A binder for this site has to satisfy a chemically mixed surface. Arginines and aspartates sit among histidines, amides and exposed aromatic rings, mostly on helices, so charges need suitable partners while nonpolar faces need cover. The target is a phosphoribulokinase/uridine kinase domain-containing protein from Trebouxiophyceae, possibly just one domain of it, and the binder is a nanobody. None of these binders has been made or assayed, so every structure and binding effect is a prediction.

Target sequence: MPKHVTSSCCWSTIEALQPSFSDTTPVQAAAAAAPAGGSSPLEGASTMEDVYDLLAGRVEELLQQRGPGAPKFMVGVAGVPGSGKSSLAKAVVELLNQRGTPAVNVPMDGFHFFRRQLDQMPDPQLAHARRGAEWTFDARAYHACLADIKHTGQGAAPSFDHGVGDPRPGDIAVEAHHAVVVSEGNYLLLAAEPWWRLRQLFDDTWFIDCQLDVAMQRVFERQTGNGVAAEVSRWRIAANDRPNAEQVETTRGRAALVVPTLLLS

Starting nanobody: QVQLVESGGGLVQPGGSLRLSCAASGFILSYYWSYWVRQAPGKGPEWLSHMGVSEDDKKYTDSVKGRFTISRDNAKNTLYLQMNSLKPDDTAVYYCVADIDPLTDLFYWGQGTQVTVSS

Co-folded model of the target and the binder:
């Protein structure tokens, strides 16, 4: 049987990624990716709404520096789970659209492997237990989707269906008139294969700076608010959520802009 | 009120059997992926078995494969774990999990039921 493309192509990719873990950023990446110190174009923001407004303005300014016929402007938004990436991405897209800059949101979440794909990994129980870890996402499909959108000017991306708990293929239309794509995800700035390829697609990259312990407290409150016993929530966080967040936090220095989270004022 | 309630745990001798039950209320269990997870003393959690929306979508970790069987009774809205050929290493608290939306941590978890396997 030839290896002509069927669903089995994703199958081999999944097996190759499970338990090998992506390389963490080796020494050379840390030096090259460091942001320009503590200075932030967002200084002076009093609320998150101010932050969203300034980010939309940043996109507008950078877009104006490009000539007509330039490819879509691609923004990558990274941060740990619980940092507010989705809310920020949606708010910026909404502001851009209100201001006459057509924008669309393409979240990384639509590129989760399906749970039936996780069942095809060498250790399905581990794959289900670690869902949300970088190797439980189809990073190659994510890169291919964004690359195709950038190069052809249109496409369709999956969303994540919260009522089902798996991706919904083709749910997000990116049309020729969209000038900006904002894509958020935990792992957009990982230096390891295949995630590192995404860096070539983004014209701007943002990392939401949320203290790890604050983010993990939000996860704890969400889980216990959903009826998970406190002890169970703590070992779930220790076994999955915190290791994922620690990996993401190592990528903070690779972003073009570090975005503060304004807790109280 | 959404909840999962495990029952059927207890003390059993090695080689014995137990059947764990997980009664769901406030939602339809068969719409979601369901899991059995255990935590032995001093160890991290172990995801043992799960069932997808289709009852044919069953998987087991290697340590229980051939000894444990997951099943669901949709009319009773109940998940089961039949545990045969029990070993002392199976001593743990066993949790039932329904996975609604992992991105928002909308998991329903039971309080757990203790299984102790000793002579």
């Amino acid at each position: 049987m030839p290896k002509h493309v069927t669903s089995s192509c994703c199958w081999s990719t999944i097996e190759a990624l499970q338990p090998s873990f992506s390389d963490t950023t080796p020494v050379q990446a840390a030096a090259a990716a460091a942001p320009a110190g503590g200075s932030s174009p967002l200084e002076g923001a009093s609320t998150m709404e101010d932050v969203y407004d300034l980010l939309a303005g940043r996109v507008e300014e950078l877009l104006q520096q490009r000539g007509p016929g330039a490819p879509k402007f691609m923004v990558g938004v990274a941060g740990v789970p619980g940092s507010g990436k989705s809310s920020l991405a949606k708010a910026v897209v909404e502001l851009l659209n209100q201001r006459g800059t057509p924008a669309v949101n393409v979240p990384m979440d639509g590129f989760h492997f399906f749970r039936r794909q996780l069942d095809q990994m060498p250790d399905p129980q581990l794959a289900h237990a670690r869902r949300g870890a970088e190797w439980t996402f189809d990073a190659r499909a994510y890169h291919a989707c964004l690359a195709d959108i950038k190069h052809t000017g249109q496409g369709a991306a999956p969303s994540f269906d919260h009522g089902v708990g798996d991706p919904r293929p083709g749910d997000i239309a990116v049309e020729a008139h969209h000038a900006v794509v904002v894509s958020e995800g935990n792992y957009l700035l990982l230096a390891a294969e295949p995630w590192w390829r995404l860096r070539q697609l983004f014209d701007d990259t943002w990392f939401i700076d949320c203290q790890l312990d604050v983010a993990m407290q939000r996860v704890f409150e969400r889980q216990t608010g959903n009826g998970v016993a406190a002890e169970v929530s703590r070992w779930r966080i220790a076994a999955n959520d915190r290791p994922n967040a620690e990996q993401v936090e190592t990528t903070r220095g690779r972003a073009a802009l570090v975005v503060p989270t304004l807790l109280l004022s | 009120q959404v909840q999962l309630v495990e029952s059927g745990g207890g003390l059993v001798q090695p080689g014995g059997s137990l059947r764990l039950s997980c009664a769901a209320s406030g939602f339809i269990l068969s719409y979601y992926w369901s899991y059995w997870v255990r935590q032995a003393p001093g160890k991290g959690p172990e995801w043992l078995s799960h069932m997808g929306v289709s009852e044919d979508d069953k998987k087991y970790t290697d340590s229980v494969k051939g000894r444990f069987t997951i099943s669901r009774d949709n009319a009773k809205n109940t998940l089961y774990l039949q545990m045969n050929s029990l070993k002392p290493d199976d001593t743990a608290v066993y949790y039932c999990v329904a996975d609604i939306d992992p991105l928002t941590d909308l998991f329903y978890w039971g309080q757990g039921t203790q299984v102790t396997v000793s002579s």

Residues are numbered sequentially along each chain, not by an antibody scheme. Every replacement is in the binder, and each variant is compared with its parent, the best design up to that point.

## Variant 1: positions 33 and 106

Does replacing tryptophan 33 with aspartate and leucine 106 with glutamine make a worse binder? Yes, predicted binding is far worse. In the parent, Trp33 in CDR1 lies against the target's Arg115, Arg116, Asp119 and His128, while Leu106 in CDR3 rests on the target's Asn226. The variant has no reliable modelled position. Losing the broad indole ring may matter, but either replacement could be responsible.

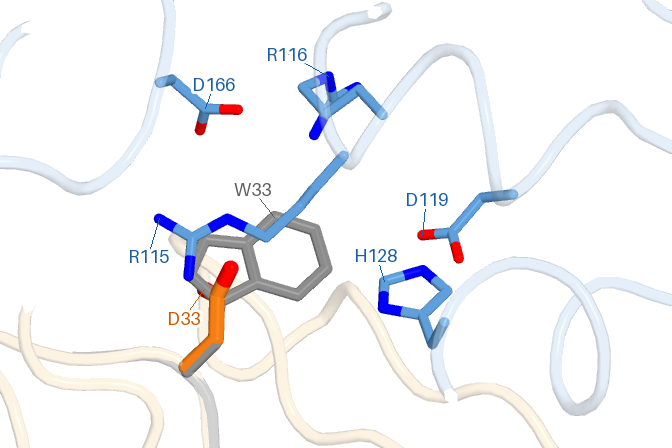
Tryptophan 33 to aspartate, overlaid on the parent's pose, with the old side chain gray, the new one orange and target residues, including Arg115, Arg116, Asp119 and His128, blue. These views use one predicted model apiece and draw its polar contacts as dashes; the text follows the consensus of the predictions, so the two can differ.

## Variant 2: position 105

What does aspartate 105 to lysine do to binding? It severely impairs predicted binding. Asp105 in CDR3 forms a salt bridge with the target's Arg222 and hydrogen bonds to Gln223 and, through backbone, Asn226. It also sits near the target's Asp241, a repulsion that lysine might relieve. Yet the variant cannot be placed with confidence, suggesting that pairing with the arginine matters more.

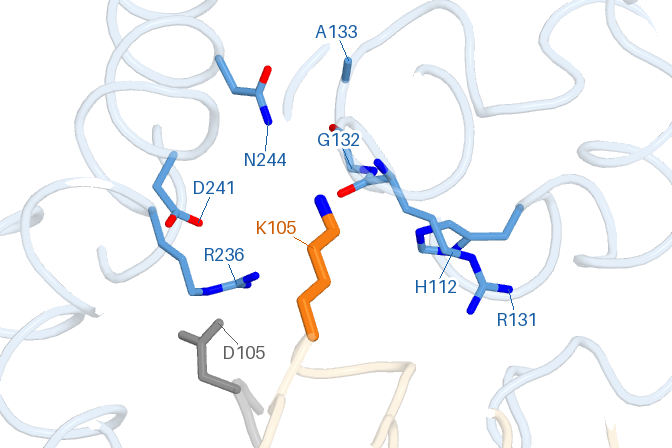
Aspartate 105 to lysine, overlaid on the parent's pose, near target residues including Arg131, Arg236 and Asp241.

## Variant 3: positions 100 and 107

How do isoleucine 100 to methionine and phenylalanine 107 to glycine affect the strength of the complex? They are predicted to weaken it. Within CDR3, Ile100 only grazes the target's His162, Val164 and Gly165, whereas Phe107 lies against its Arg236. The variant's pose is uncertain. Glycine removes the ring and loosens the backbone, a plausible cost that cannot be separated from the methionine's effect.

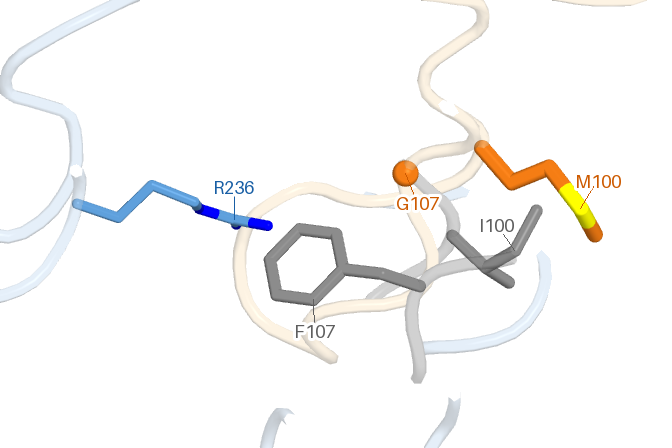
Isoleucine 100 to methionine and phenylalanine 107 to glycine, with target Arg236.

## Variant 4: positions 57 and 107

Is binding increased, decreased or unchanged by aspartate 57 to asparagine with phenylalanine 107 to histidine? It is greatly decreased in the prediction, and no dependable pose emerges. Asparagine lacks the charge that lets Asp57 in CDR2 form a salt bridge with the target's Arg116. Histidine offers the target's Arg236 a smaller, more polar ring. Either loss could explain the result.

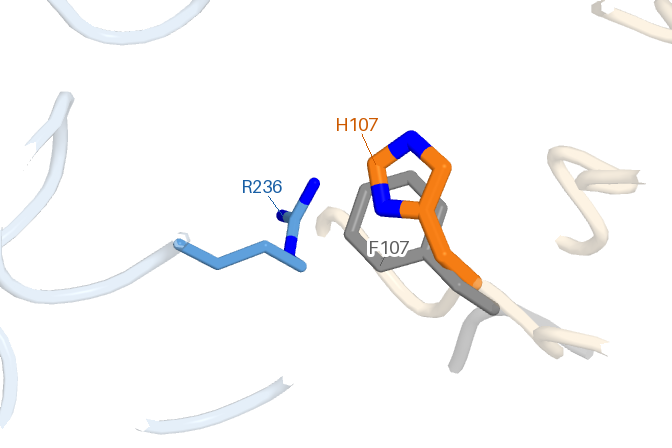
Phenylalanine 107 to histidine, overlaid on the parent's pose, with target Arg236.

## Variant 5: position 57

Does aspartate 57 to tyrosine raise binding? It doesn't; predicted binding falls steeply, and the binder's placement becomes unclear. Tyrosine can stack on arginine, but it cannot reproduce the salt bridge to the target's Arg116. Since this replacement stands alone, it suggests that position 57 needs its negative charge, its small size or both.

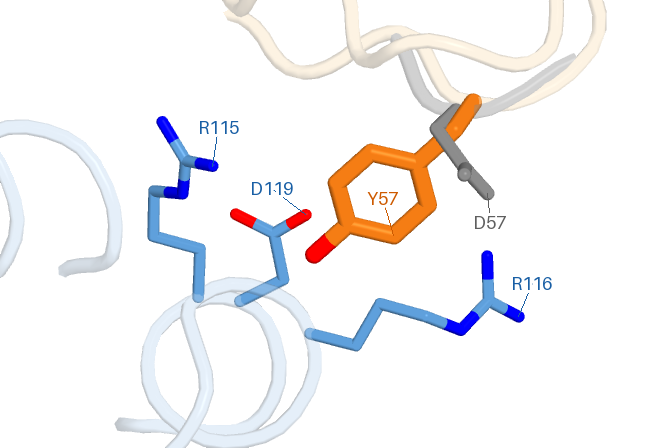
Aspartate 57 to tyrosine, overlaid on the parent's pose, with target Arg115, Arg116 and Asp119.

## Variant 6: positions 99 and 104

Do aspartate 99 to glutamate and threonine 104 to isoleucine affect how the binder binds? They seem to: predicted binding improves. In CDR3, Glu99 keeps the salt bridge that Asp99 makes to the target's Arg115. Ile104 only brushes the target's Arg222, giving up the backbone hydrogen bond seen with Thr104. The binder's Trp33 also loses contact with the target's Asp119, and its Leu103 with the target's His112.

These contacts do not explain the gain, and neither replacement can be credited alone. Both are carried forward in the new parent.

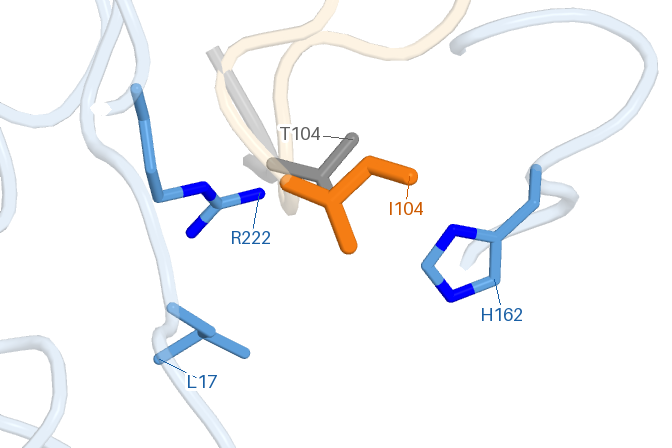
Threonine 104 to isoleucine, with target Leu17, His162 and Arg222.

## Variant 7: position 33

Is the tryptophan 33 to tyrosine variant worse at binding than this parent? Yes, it is predicted to be much worse. Trp33 now rests on the target's Arg115 and His128, and the tyrosine version finds no convincing pose. Aromatic character alone appears insufficient, perhaps because these flat partners need the larger face of an indole.

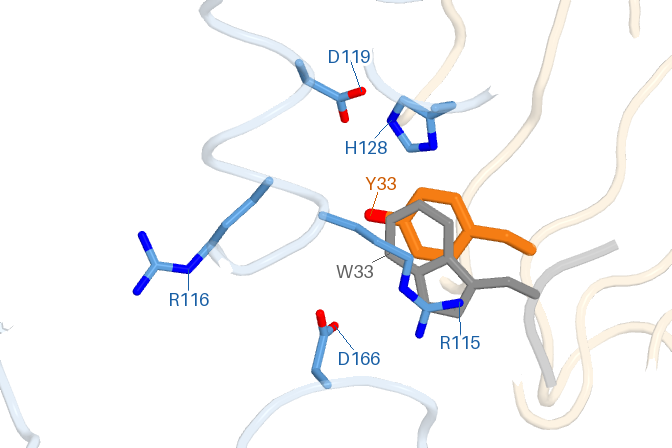
Tryptophan 33 to tyrosine, with target residues including Arg115, Arg116 and His128.

## Variant 8: position 55

What effect does glutamate 55 to aspartate have on binding? It impairs predicted binding. Neither side chain at this CDR2 position touches the target consistently. Nearby, however, the binder's Asp57 stops packing against the target's Arg116, and its Lys59 against the target's Pro124. The shorter side chain may act indirectly by shifting the loop.

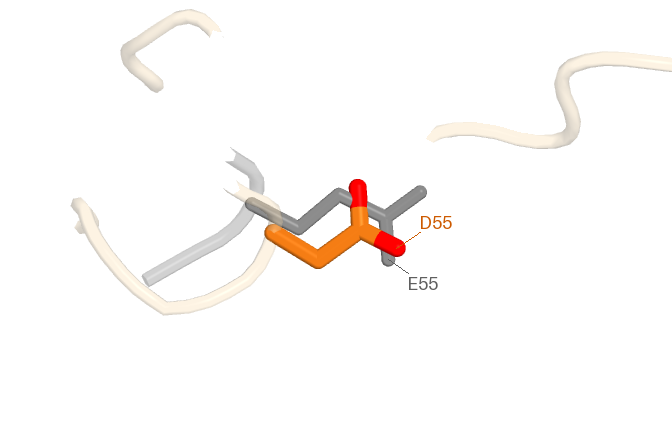
Glutamate 55 to aspartate, with no target residue near enough to be drawn.

## Variant 9: positions 35 and 57

What do tyrosine 35 to arginine and aspartate 57 to asparagine do to the complex? They weaken it greatly in the prediction, leaving its arrangement unresolved. Tyr35 in CDR1 both lies against and hydrogen bonds to the target's His128. Arginine would remove that ring and add positive charge to an arginine-rich region, while Asn57 forfeits the salt bridge to the target's Arg116. Their separate effects are unknown.

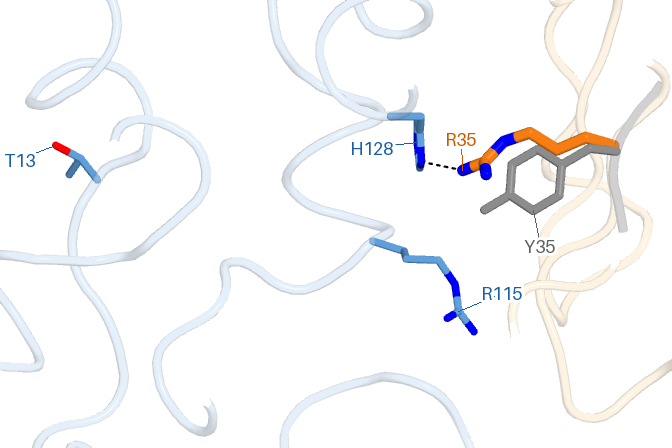
Tyrosine 35 to arginine, with target Thr13, Arg115 and His128.

## Variant 10: positions 57 and 59

Does binding rise, fall or hold with aspartate 57 to tryptophan and lysine 59 to glutamine? It is predicted to fall sharply, with no trustworthy pose. Tryptophan puts a bulky neutral group where Asp57 pairs with the target's Arg116. Glutamine shortens and neutralizes Lys59, which lies along the target's Asp119 and Pro124. Every variant lacking Asp57 has fared badly, so this result says little about Lys59 itself.

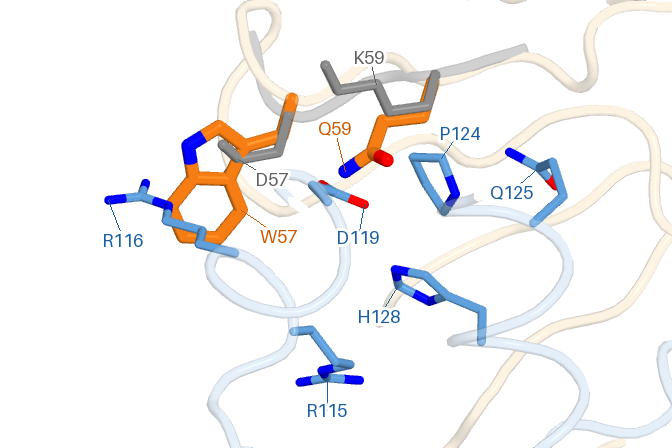
Aspartate 57 to tryptophan and lysine 59 to glutamine, overlaid on the parent's pose, with target residues including Arg116, Asp119 and Pro124.

## Variant 11: position 101

Does aspartate 101 to glutamate raise binding? No, it lowers predicted binding a great deal. Asp101 in CDR3 nestles against the target's His162 and hydrogen bonds to it, whereas the variant cannot be positioned reliably. The charge is the same, so the likely problem is geometry: an extra methylene may carry the carboxylate past its partner.

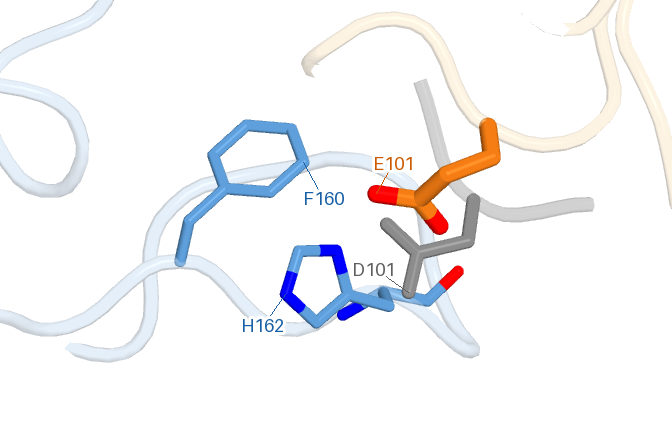
Aspartate 101 to glutamate, with target Phe160 and His162.

## Variant 12: positions 101 and 106

Do aspartate 101 to serine and leucine 106 to isoleucine alter binding? They seem to: predicted binding weakens greatly, and the pose is in doubt. Serine is neutral and may be too short to reach the target's His162. Isoleucine branches closer to the backbone than leucine and may fit the target's Asn226 differently. The result is consistent with a need for Asp101 but does not isolate it.

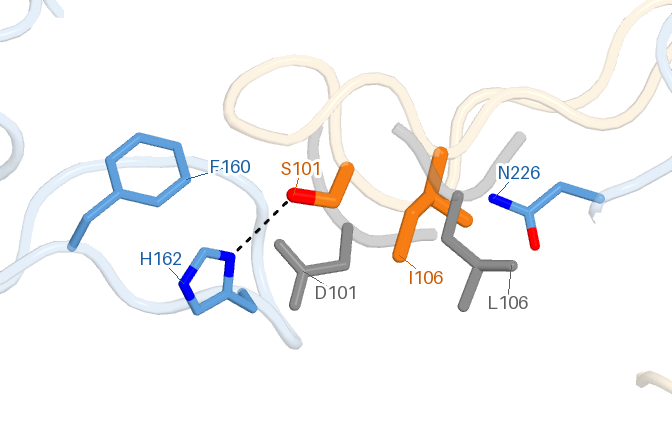
Aspartate 101 to serine and leucine 106 to isoleucine, with target Phe160, His162 and Asn226.

## Variant 13: positions 99 and 106

Does the variant with glutamate 99 to asparagine and leucine 106 to phenylalanine bind worse than the parent? Yes, far worse by prediction, with no settled binding geometry. Asparagine cannot keep the salt bridge to the target's Arg115, and phenylalanine may crowd the target's Asn226. Leu106 has only been replaced alongside other residues, so its own importance remains open.

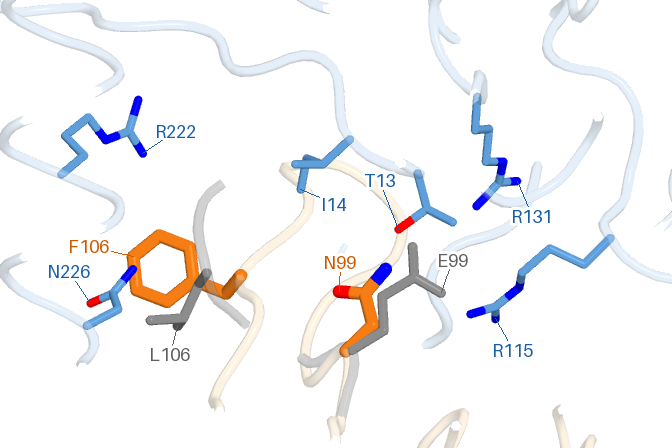
Glutamate 99 to asparagine and leucine 106 to phenylalanine, overlaid on the parent's pose, with target residues including Arg115, Arg131 and Asn226.

## Variant 14: position 50

How does histidine 50 to aspartate change binding? It is predicted to impair it severely. His50 in CDR2 hydrogen bonds to the target's Asp119 and Gln125 and rests against its His128. The variant yields no credible pose. Aspartate probably fits poorly because it removes both a ring and a hydrogen bond donor while bringing a like charge toward Asp119.

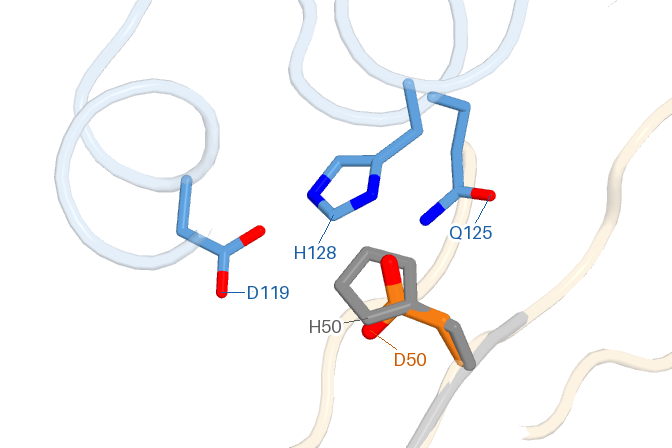
Histidine 50 to aspartate, overlaid on the parent's pose, with target Asp119, Gln125 and His128.

## Variant 15: position 33

What does tryptophan 33 to glycine do to the strength of the complex? It weakens the modelled complex greatly, and the binder's position is uncertain. Glycine has no side chain to lay against the target's Arg115 and His128. Together with the tyrosine and aspartate variants, this supports a need for the full indole surface.

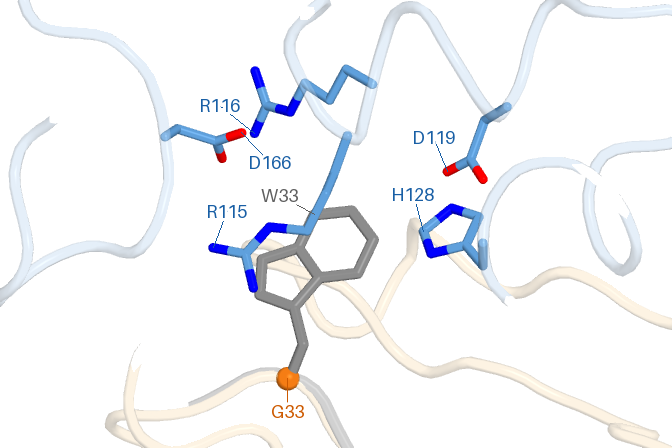
Tryptophan 33 to glycine, overlaid on the parent's pose, with target residues including Arg115, Arg116 and His128.

## Variant 16: position 103

Is binding increased, decreased or unchanged by leucine 103 to histidine? It is predicted to be much decreased. Leu103 in CDR3 fits against the target's Asp109, Phe160 and His162, while the variant has no well-defined pose. Despite the polar neighbors, this spot seems better suited to an aliphatic side chain than to a flat, polar ring.

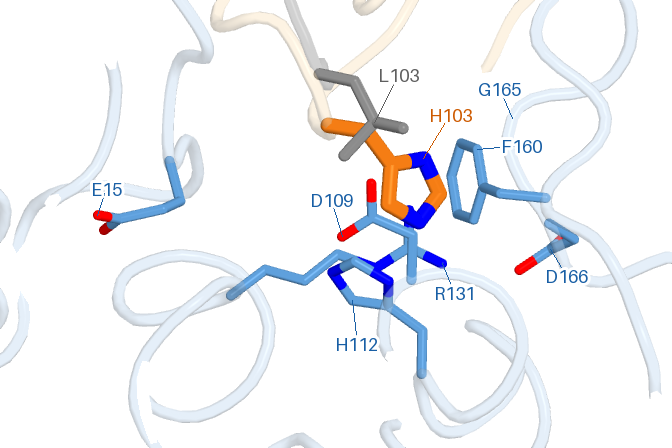
Leucine 103 to histidine, overlaid on the parent's pose, with target residues including Asp109, His112 and Phe160.

## Variant 17: position 102

Does proline 102 to isoleucine raise binding? It does, according to the prediction. In this parent, Pro102 in CDR3 contacts the target's Phe160, and Ile102 keeps that contact while also reaching its Arg131. In the binder's framework, Gln39 regains a hydrogen bond to the target's Trp235 seen in the starting design. The branched side chain may cover the phenyl ring and the arginine's hydrocarbon stem better, although freeing the backbone from proline could also help. Ile102 is carried forward.

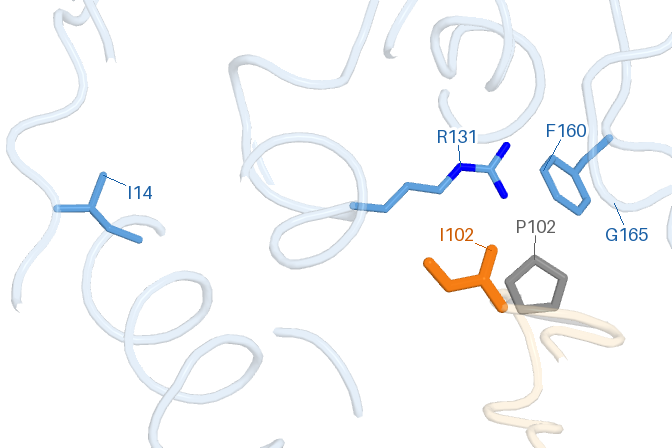
Proline 102 to isoleucine, with target Ile14, Arg131, Phe160 and Gly165.

## What this target wants

The best design overall carries aspartate 99 to glutamate, proline 102 to isoleucine and threonine 104 to isoleucine. Its predicted binding is far better than that of the starting nanobody, though confidence in the modelled interface is only moderate.

Final nanobody: QVQLVESGGGLVQPGGSLRLSCAASGFILSYYWSYWVRQAPGKGPEWLSHMGVSEDDKKYTDSVKGRFTISRDNAKNTLYLQMNSLKPDDTAVYYCVAEIDILIDLFYWGQGTQVTVSS

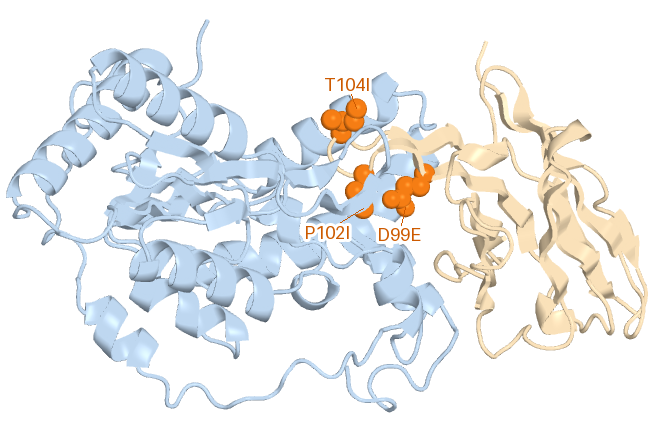
The whole final complex, with the target pale blue, the binder pale orange and side chains that differ from the start as orange spheres.

The predictions favor acidic binder residues opposite the target's arginines: Asp57 for Arg116, Asp105 for Arg222, and Glu99, which in the final model bridges to both Arg115 and Arg131. They also favor the short Asp101 beside the target's His162.

Around the target's His128, they favor keeping the binder's Trp33 and His50, with Tyr35 less directly supported. Against the target's Phe160, they favor the aliphatic Ile102 and Leu103. The binder's framework residues Gln39, Pro45 and Trp109 cover the target's Trp235, but their preferences are untested.

The predictions argue against removing or reversing the paired negative charges, shrinking Trp33, placing an acid at position 50 or putting a polar ring at 103. Even replacements that preserve charge call for care, as at position 101 and, outside the contact surface, at position 55.